The target was a PadR family transcriptional regulator from the Terrabacteria group, possibly a single domain of the full protein. Its site combined helical surfaces, bearing both nonpolar and positively charged side chains, with a short loop.

Target sequence: MIEKTQLLKGVLEGAILGIISEKETYGYKLLDKLKQNGFLIGDGSIYPLLLRMEKKELIKGEMRPSSDGPNRKYYSLTEKGEQSLLEFKHFWDSVNKAVKKSIYTKDDDYKNETIS

Starting minibinder, 77 residues: PSPTAREVLKIAADAEKEVIKLARKGKRKKALKVAKKASKRQMKLALKDIEEGGEDEDQDEILAAMFFVDPLIYALQ

The predicted pose of the binder on its target:
């Protein structure tokens, strides 16, 4: 049980870095994007994760005013965060290939990963 | 696991038991409230530990433990 959630934590950190690298964003929008991408994650989990990533200096937050809503804490990648994302992409590609080779056989030769 | 991680896991286990019990009785709204309350309690513990500068390994365990409740909330919505 806990081992699956530790794997999820590591994958979530990588996904968060990827989303922020494309466009800086704030917590609610990031959570919505993660849900759209298929993560089963809630607001109770996202904010501690973001705080931890901020303390690890992978992301930085900046309060910004908004004309149509409350001030929002926007996140962007640090230089360390950009490097960590690069490393995660290589790691994930390697793990994904290895796992697919191990769990799919000749009987699974159809494309079962046409969507993410 | 650290004392905080143990507490976060206990909250998840207790919530899961209650959610299953309520869901079997058809009480999905009550089950959802239980899961959300557990998630909020876990969030408070995690934020406090992170703000107080807990050990990196302990914080990793705490964060991993928090993800047990999210699937329950998703399934009940």
């Amino acid at each position: 049980m806990i081992e699956k959630t530790q794997l999820l934590k590591g994958v979530l950190e990588g996904a968060i870095l990827g989303i922020i690298s494309e466009k800086e964003t704030y917590g609610y929008k990031l959570l919505d994007k993660l849900k759209q991408n298929g993560f089963l994650i809630g607001d109770g989990s996202i904010y501690p994760l973001l705080l931890r990533m901020e303390k690890k200096e992978l992301i930085k937050g900046e309060m910004r005013p908004s004309s149509d809503g409350p001030n929002r804490k926007y996140y962007s990648l640090t230089e360390k965060g950009e490097q960590s994302l690069l490393e995660f992409k290589h790691f994930w590609d390697s793990v994904n290939k290895a796992v697919k080779k191990s769990i799919y056989t000749k009987d699974d030769d159809y494309k079962n990963e046409t969507i993410s | 696991p650290s004392p905080t991680a143990r507490e976060v896991l206990k909250i998840a286990a207790d919530a899961e038991k209650e959610v299953i019990k309520l869901a079997r009785k058809g009480k999905r709204k009550k089950a959802l409230k239980v899961a959300k309350k557990a998630s909020k309690r876990q969030m408070k513990l995690a934020l406090k530990d992170i703000e107080e500068g807990g050990e990196d390994e302990d914080q990793d365990e705490i964060l991993a433990a928090m993800f047990f409740v999210d699937p329950l909330i998703y399934a009940l919505q």

All structures and effects on binding were computed, and none was tested by experiment.

At the start, binder helix 2 laid Met43, Ala46, Leu47 and Ile50 around target Pro48. On binder helix 3, Asp56, Gln59, Asp60 and Leu63 surrounded target Arg52, while Asp70 and Tyr74 met the target loop. Each design introduced substitutions into the running best binder, initially this sequence.

For aspartate 56 to arginine, glutamate 61 to glutamine and phenylalanine 68 to methionine together, predicted binding was steady. Arg56 lost the salt bridge to target Arg52 but kept the backbone hydrogen bond. Met68 touched only target Met1, where phenylalanine had also reached Ile2 and Thr5. These losses were apparently minor or offset, and the starting design was retained.

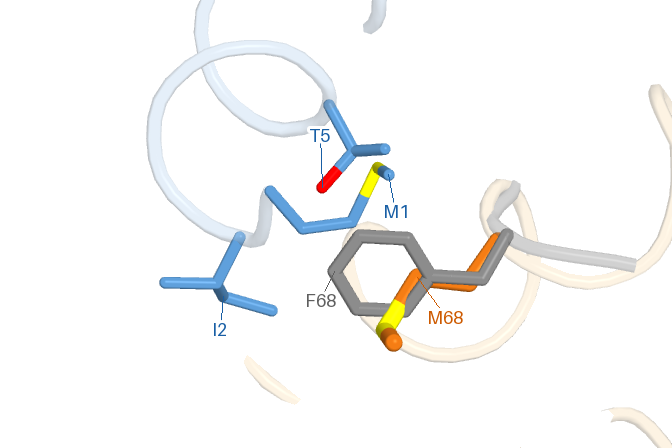
Phenylalanine 68 to methionine, with the old side chain in gray, the new in orange, and target Met1, Ile2 and Thr5 in blue. Each close-up shows one of several predicted models, with close polar atoms joined by dashes; only those that persist from model to model count as bonds in the text.

With proline 1 to methionine, alanine 64 to glutamate and tyrosine 74 to histidine, the binder was predicted to associate more readily. Position 64 traded contacts with target Thr5 and Gln6 for packing against Lys9. His74 rested on target Leu40 as tyrosine had, and position 1 still made no lasting contact. No single substitution could be credited, and all three entered the running best.

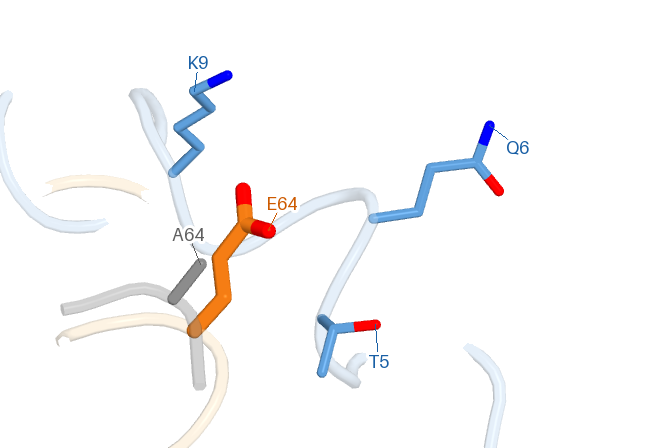
Alanine 64 to glutamate, with target Thr5, Gln6 and Lys9.

Carrying methionine 66 to serine, the modelled complex appeared less stable than the running best. Methionine had lain against target Pro48, whereas serine only grazed Ser45, and binder Phe67 lost contact with target Leu8. In this background, the short polar side chain seemed to surrender nonpolar packing with little in return.

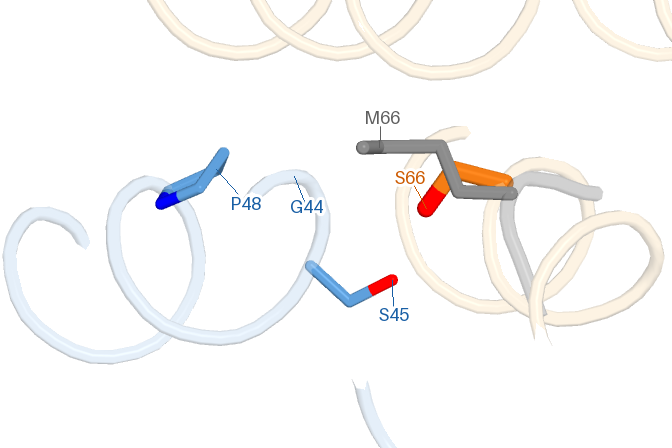
Methionine 66 to serine, with target Gly44, Ser45 and Pro48.

Glutamine 59 to glutamate left the binder's predicted hold looser. A hydrogen bond to target Arg52 gave way to salt bridges with Arg52 and Lys55, and the backbone of binder Gly54 also bonded to that lysine. These gains did not explain the result, although desolvating another carboxylate near binder Asp56 and Asp60 may have been costly.

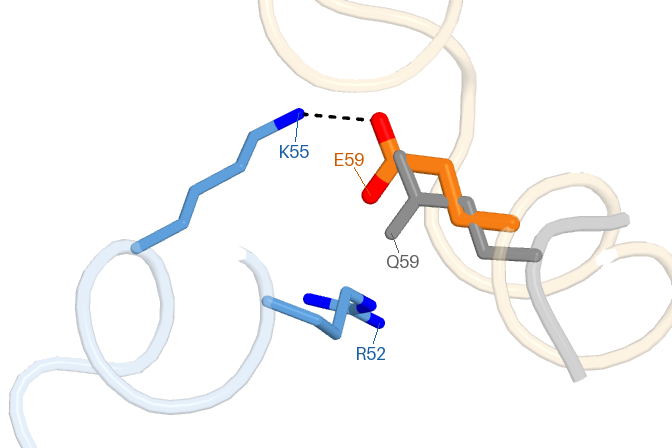
Glutamine 59 to glutamate, with target Arg52 and Lys55.

For aspartate 60 to glutamate, aspartate 70 to histidine and histidine 74 to serine, predicted binding was far lower. The original residues had supplied salt bridges to target Lys9 and Arg52, a hydrogen bond to Ser45, and packing against Ile41 and Leu40. The variant could not be placed reliably, perhaps because two polar anchors were disturbed at once.

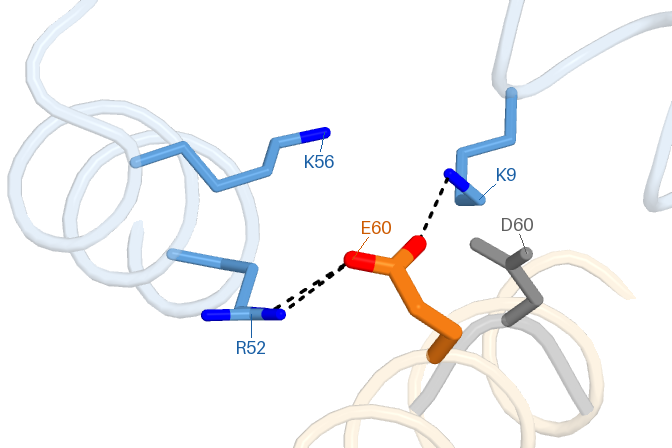
Aspartate 60 to glutamate, with target Lys9, Arg52 and Lys56.

The leucine 63 to arginine design was expected to associate far less readily. Leucine had nestled among target Pro48, Leu49 and Arg52, and no dependable arrangement emerged with arginine. A long, positively charged side chain probably suited neither the nonpolar surface nor the like charge of target Arg52.

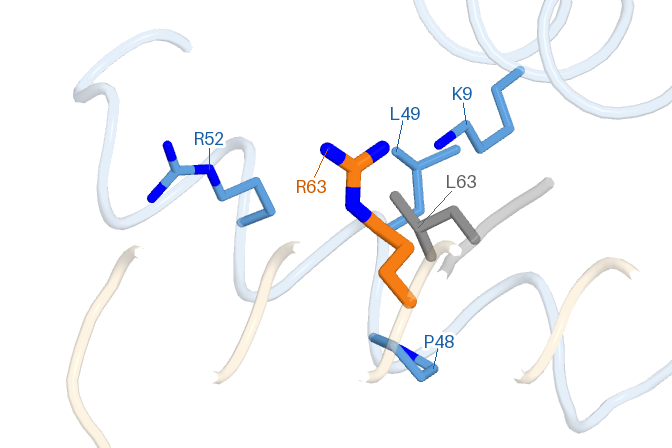
Leucine 63 to arginine, with target Lys9, Pro48, Leu49 and Arg52.

With glutamate 64 to serine, the computed complex appeared as stable as the running best. Contact with target Lys9 was replaced by a backbone hydrogen bond to Thr5 and packing against Thr5 and Gln6, much as with the original alanine. The exchange seemed even, and glutamate stayed.

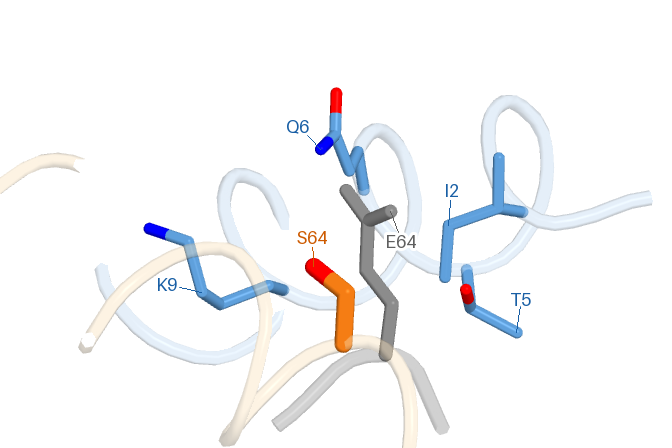
Glutamate 64 to serine, with target Ile2, Thr5, Gln6 and Lys9.

Glutamate 61 to isoleucine tightened the predicted hold and was carried forward. Neither residue touched the target consistently. Elsewhere, binder Glu51 gained a salt bridge to target Lys55, and binder Phe68 lost contact with target Thr5. The benefit was presumably indirect, perhaps from reduced charge repulsion along an acidic stretch of helix 3.

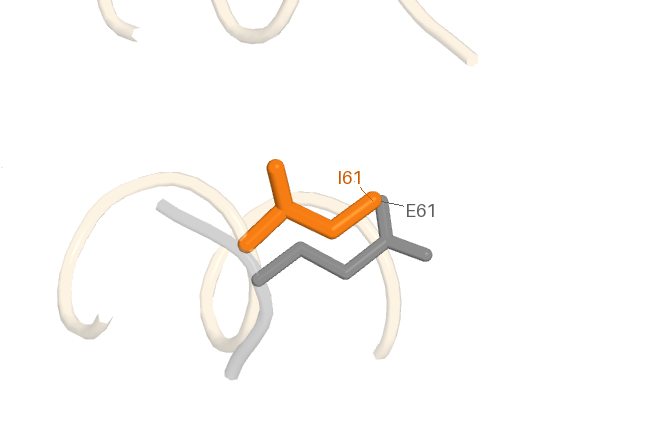
Glutamate 61 to isoleucine, with no target residue near enough to draw.

For isoleucine 50 to valine, computed binding was lower. Valine, one carbon smaller, still met target Leu51 and Arg52 but no longer reached Pro48. Binder Leu47 picked up target Tyr47, yet binder Glu51 and Asp56 lost their polar links to target Lys55 and Arg52, respectively. Isoleucine's extra bulk probably helped seat this region.

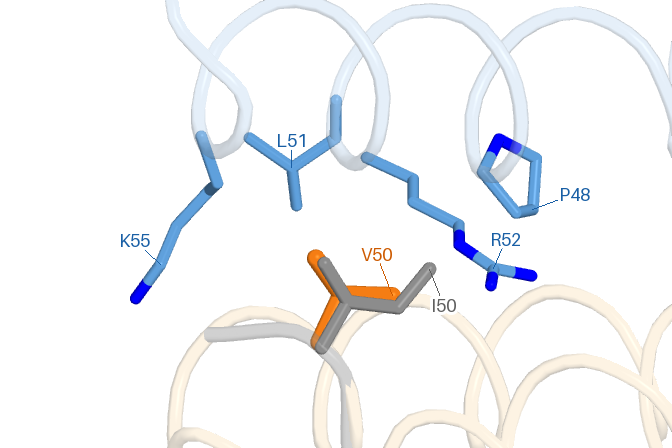
Isoleucine 50 to valine, with target Pro48, Leu51, Arg52 and Lys55.

The proline 71 to glutamate design was predicted to associate more readily and became the running best. Position 71 had no persistent target contact before or after, and binder Leu63, Glu64 and Phe68 lost packing against target Pro48, Gln6 and Met1, respectively. Contacts therefore did not explain the gain. Proline lacks the amide hydrogen needed for helical hydrogen bonding, so its removal may have steadied helix 3 beside binder Asp70.

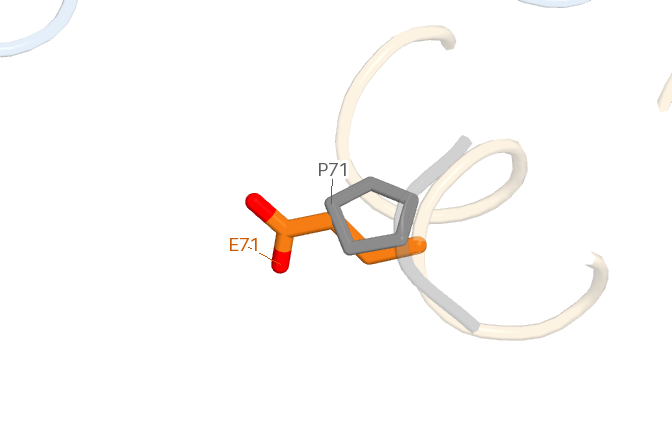
Proline 71 to glutamate, with no target residue near enough to draw.

Carrying leucine 47 to isoleucine, the modelled complex appeared about as stable as before. Both isomers covered target Pro48 and Leu51, although binder Glu51 lost its contact with target Leu51. Either nonpolar shape seemed adequate, and leucine was retained.

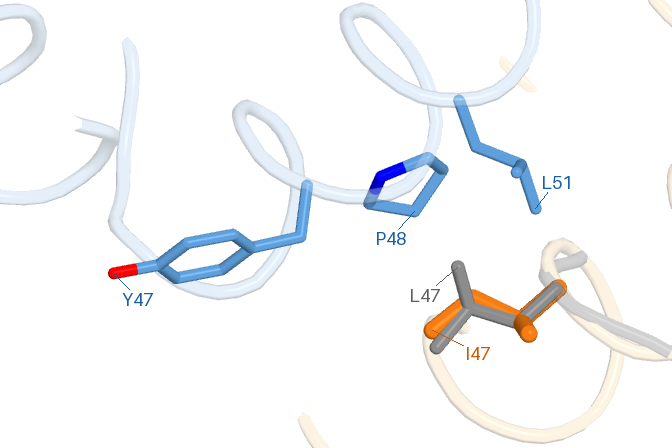
Leucine 47 to isoleucine, with target Tyr47, Pro48 and Leu51.

Glutamate 51 to aspartate, glutamine 59 to tyrosine and glutamate 64 to alanine together loosened the predicted hold. Asp51 exchanged packing on target Leu51 for a salt bridge to Lys55. Tyr59 and Ala64 still touched target Arg52 and Thr5, respectively, but without the former hydrogen bonds. Despite new contacts elsewhere, binder Asp56, Asp60 and Leu63 each lost an interaction with target Arg52, suggesting that erosion of this network contributed.

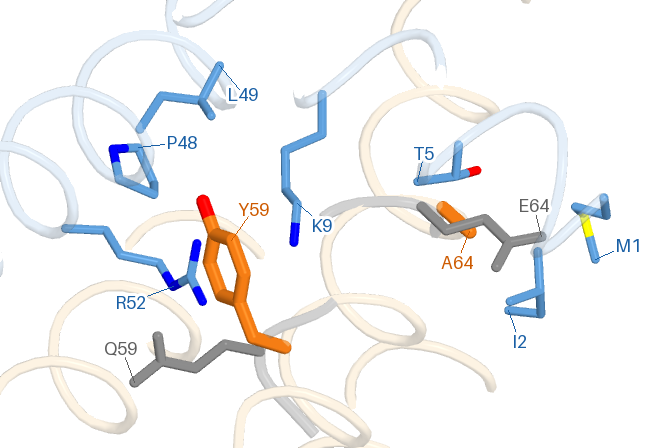
Glutamine 59 to tyrosine and glutamate 64 to alanine, with target residues including Thr5, Lys9 and Arg52.

For threonine 4 to isoleucine, glutamate 64 to serine and methionine 66 to serine, expected binding was about level, and none was kept. Position 4 stayed out of the interface, and position 64 moved its hydrogen bond from target Thr5 to Gln6. Ser66 replaced packing on target Pro48 with hydrogen bonds to Ser45, possibly offsetting the release of target Arg52 by binder Asp56 and Leu63.

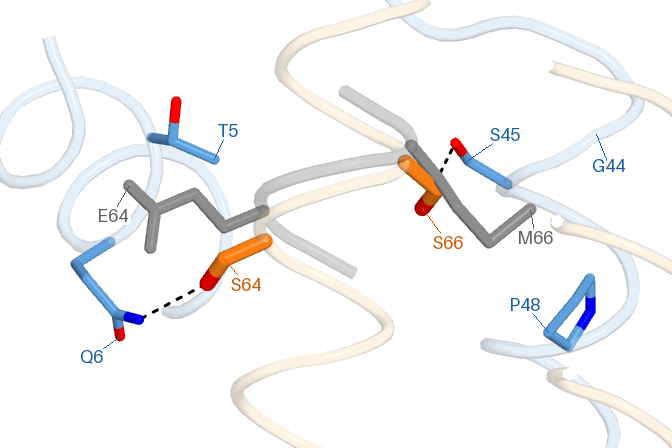
Glutamate 64 to serine and methionine 66 to serine, with target Thr5, Gln6, Gly44, Ser45 and Pro48.

With serine 39 to histidine, leucine 47 to valine and aspartate 70 to serine, the binder was predicted to associate far less readily. His39 hydrogen bonded to target Gly44 and Ser45, where serine had only brushed Gly44, and Val47 kept leucine's partners. Ser70 preserved hydrogen bonds to target Gly42 and Ser45 but lost packing on Ile41. These modest changes did not account for so large a decline, though crowding at the loop or loss of the carboxylate may have mattered.

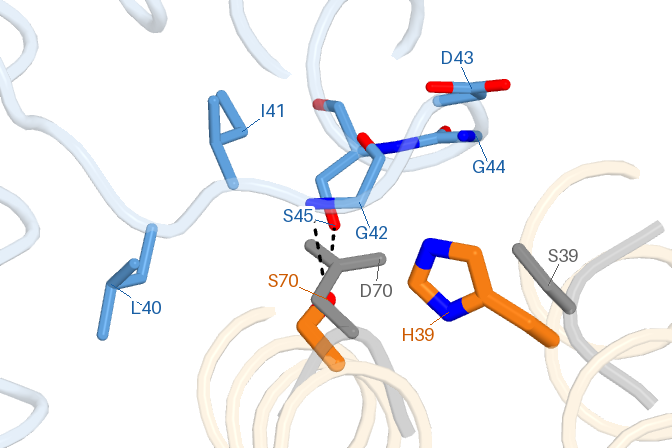
Aspartate 70 to serine and serine 39 to histidine, with target Leu40 through Ser45.

When glutamate 64 to serine recurred alone in the newer running best, the modelled complex appeared equally stable. Glutamate had by then been packing against and hydrogen bonding to target Thr5, while serine offered only a backbone hydrogen bond. Glutamate remained, although its charge seemed dispensable.

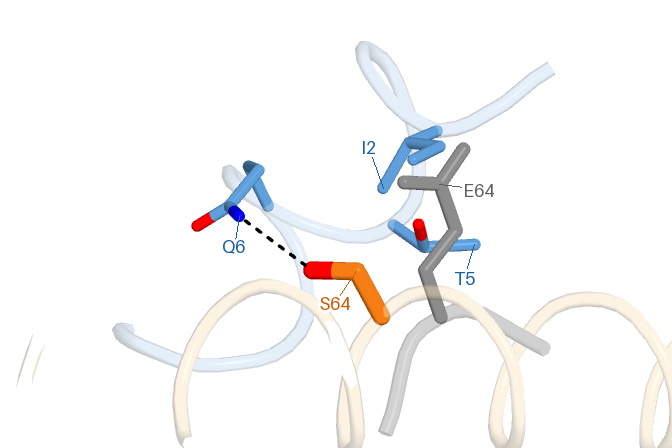
Glutamate 64 to serine, with target Ile2, Thr5 and Gln6.

Methionine 66 to serine, also repeated alone, left the predicted hold as it was and was not adopted. Packing on target Pro48 was again lost, as were binder Asp56's salt bridge and Leu63's contact with target Arg52. This time, however, serine hydrogen bonded to target Ser45, and binder Met43 and Ile50 reached target Tyr47 and Lys55. Such compensation may explain why the earlier penalty disappeared.

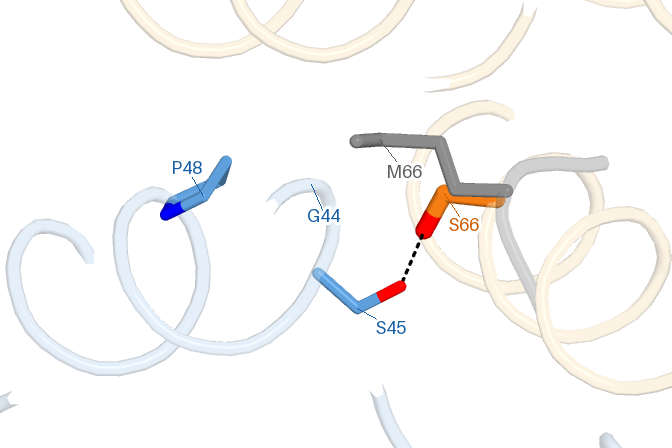
Methionine 66 to serine, with target Gly44, Ser45 and Pro48.

For serine 39 to threonine, alanine 46 to tryptophan and methionine 66 to threonine, predicted binding was far lower. Ala46 and Met66 had both touched target Pro48, and the variant gave no trustworthy bound structure. Tryptophan plausibly overfilled the space that alanine had occupied, although its effect was not separated from those of the threonines.

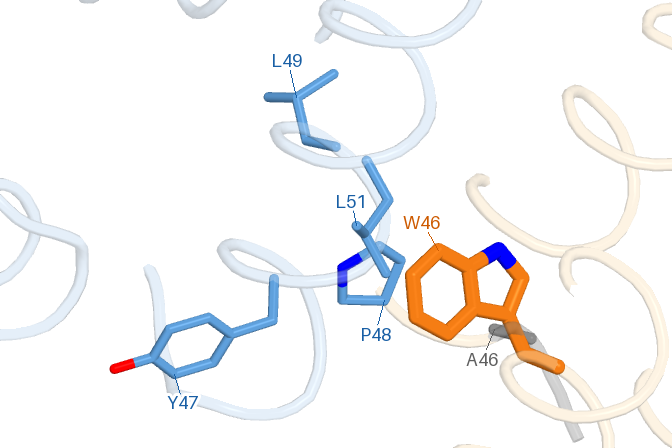
Alanine 46 to tryptophan, with target Tyr47, Pro48, Leu49 and Leu51.

The design combining serine 39 to alanine, aspartate 60 to asparagine and glutamate 64 to phenylalanine was expected to associate far less readily. Ala39 lost a marginal contact with target Gly44, and Phe64 met target Thr5 without a hydrogen bond. Asn60 made neutral hydrogen bonds in place of salt bridges to target Lys9 and Arg52. That lost charge pairing was a likely contributor, but was not isolated.

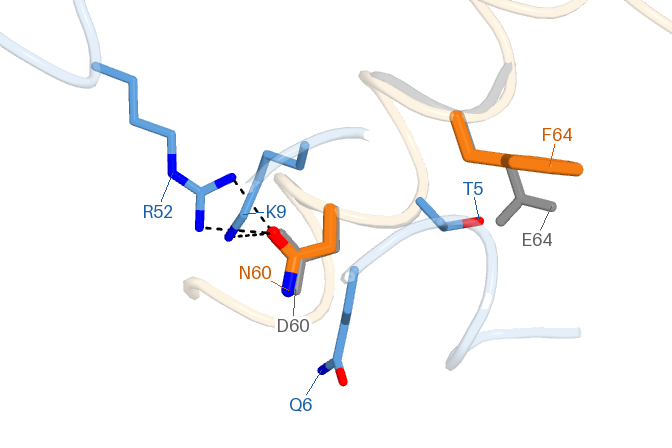
Aspartate 60 to asparagine and glutamate 64 to phenylalanine, with target Thr5, Gln6, Lys9 and Arg52.

The best design overall carried proline 1 to methionine, glutamate 61 to isoleucine, alanine 64 to glutamate, proline 71 to glutamate and tyrosine 74 to histidine. Its predicted binding was far better than that of the start, and its interface was modelled with confidence.

Final sequence: MSPTAREVLKIAADAEKEVIKLARKGKRKKALKVAKKASKRQMKLALKDIEEGGEDEDQDIILEAMFFVDELIHALQ

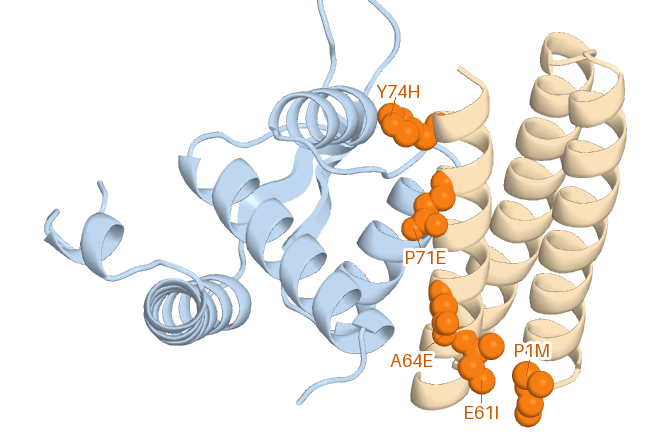
The final complex, with the target in pale blue, the binder in pale orange and the substituted side chains as orange spheres.

Overall, the predictions favored a nonpolar binder face over target Pro48 and Leu51, built from Met43, a small Ala46, leucine or isoleucine at 47, and isoleucine rather than valine at 50. Around target Arg52 and Lys9, they favored binder Asp60 for charge pairing, a neutral Gln59 for hydrogen bonding and a nonpolar Leu63. Binder Phe67, Asp70 and His74 completed the interface at target Leu12, Ser45 and the loop. Serine was tolerated at binder position 64, but at 66 only where it bonded to target Ser45. Away from direct contact, isoleucine at 61 and glutamate in place of proline at 71 were preferred. The predictions disfavored arginine at 63 and glutamate at 59, along with combinations that enlarged Ala46 or replaced Asp60 or Asp70.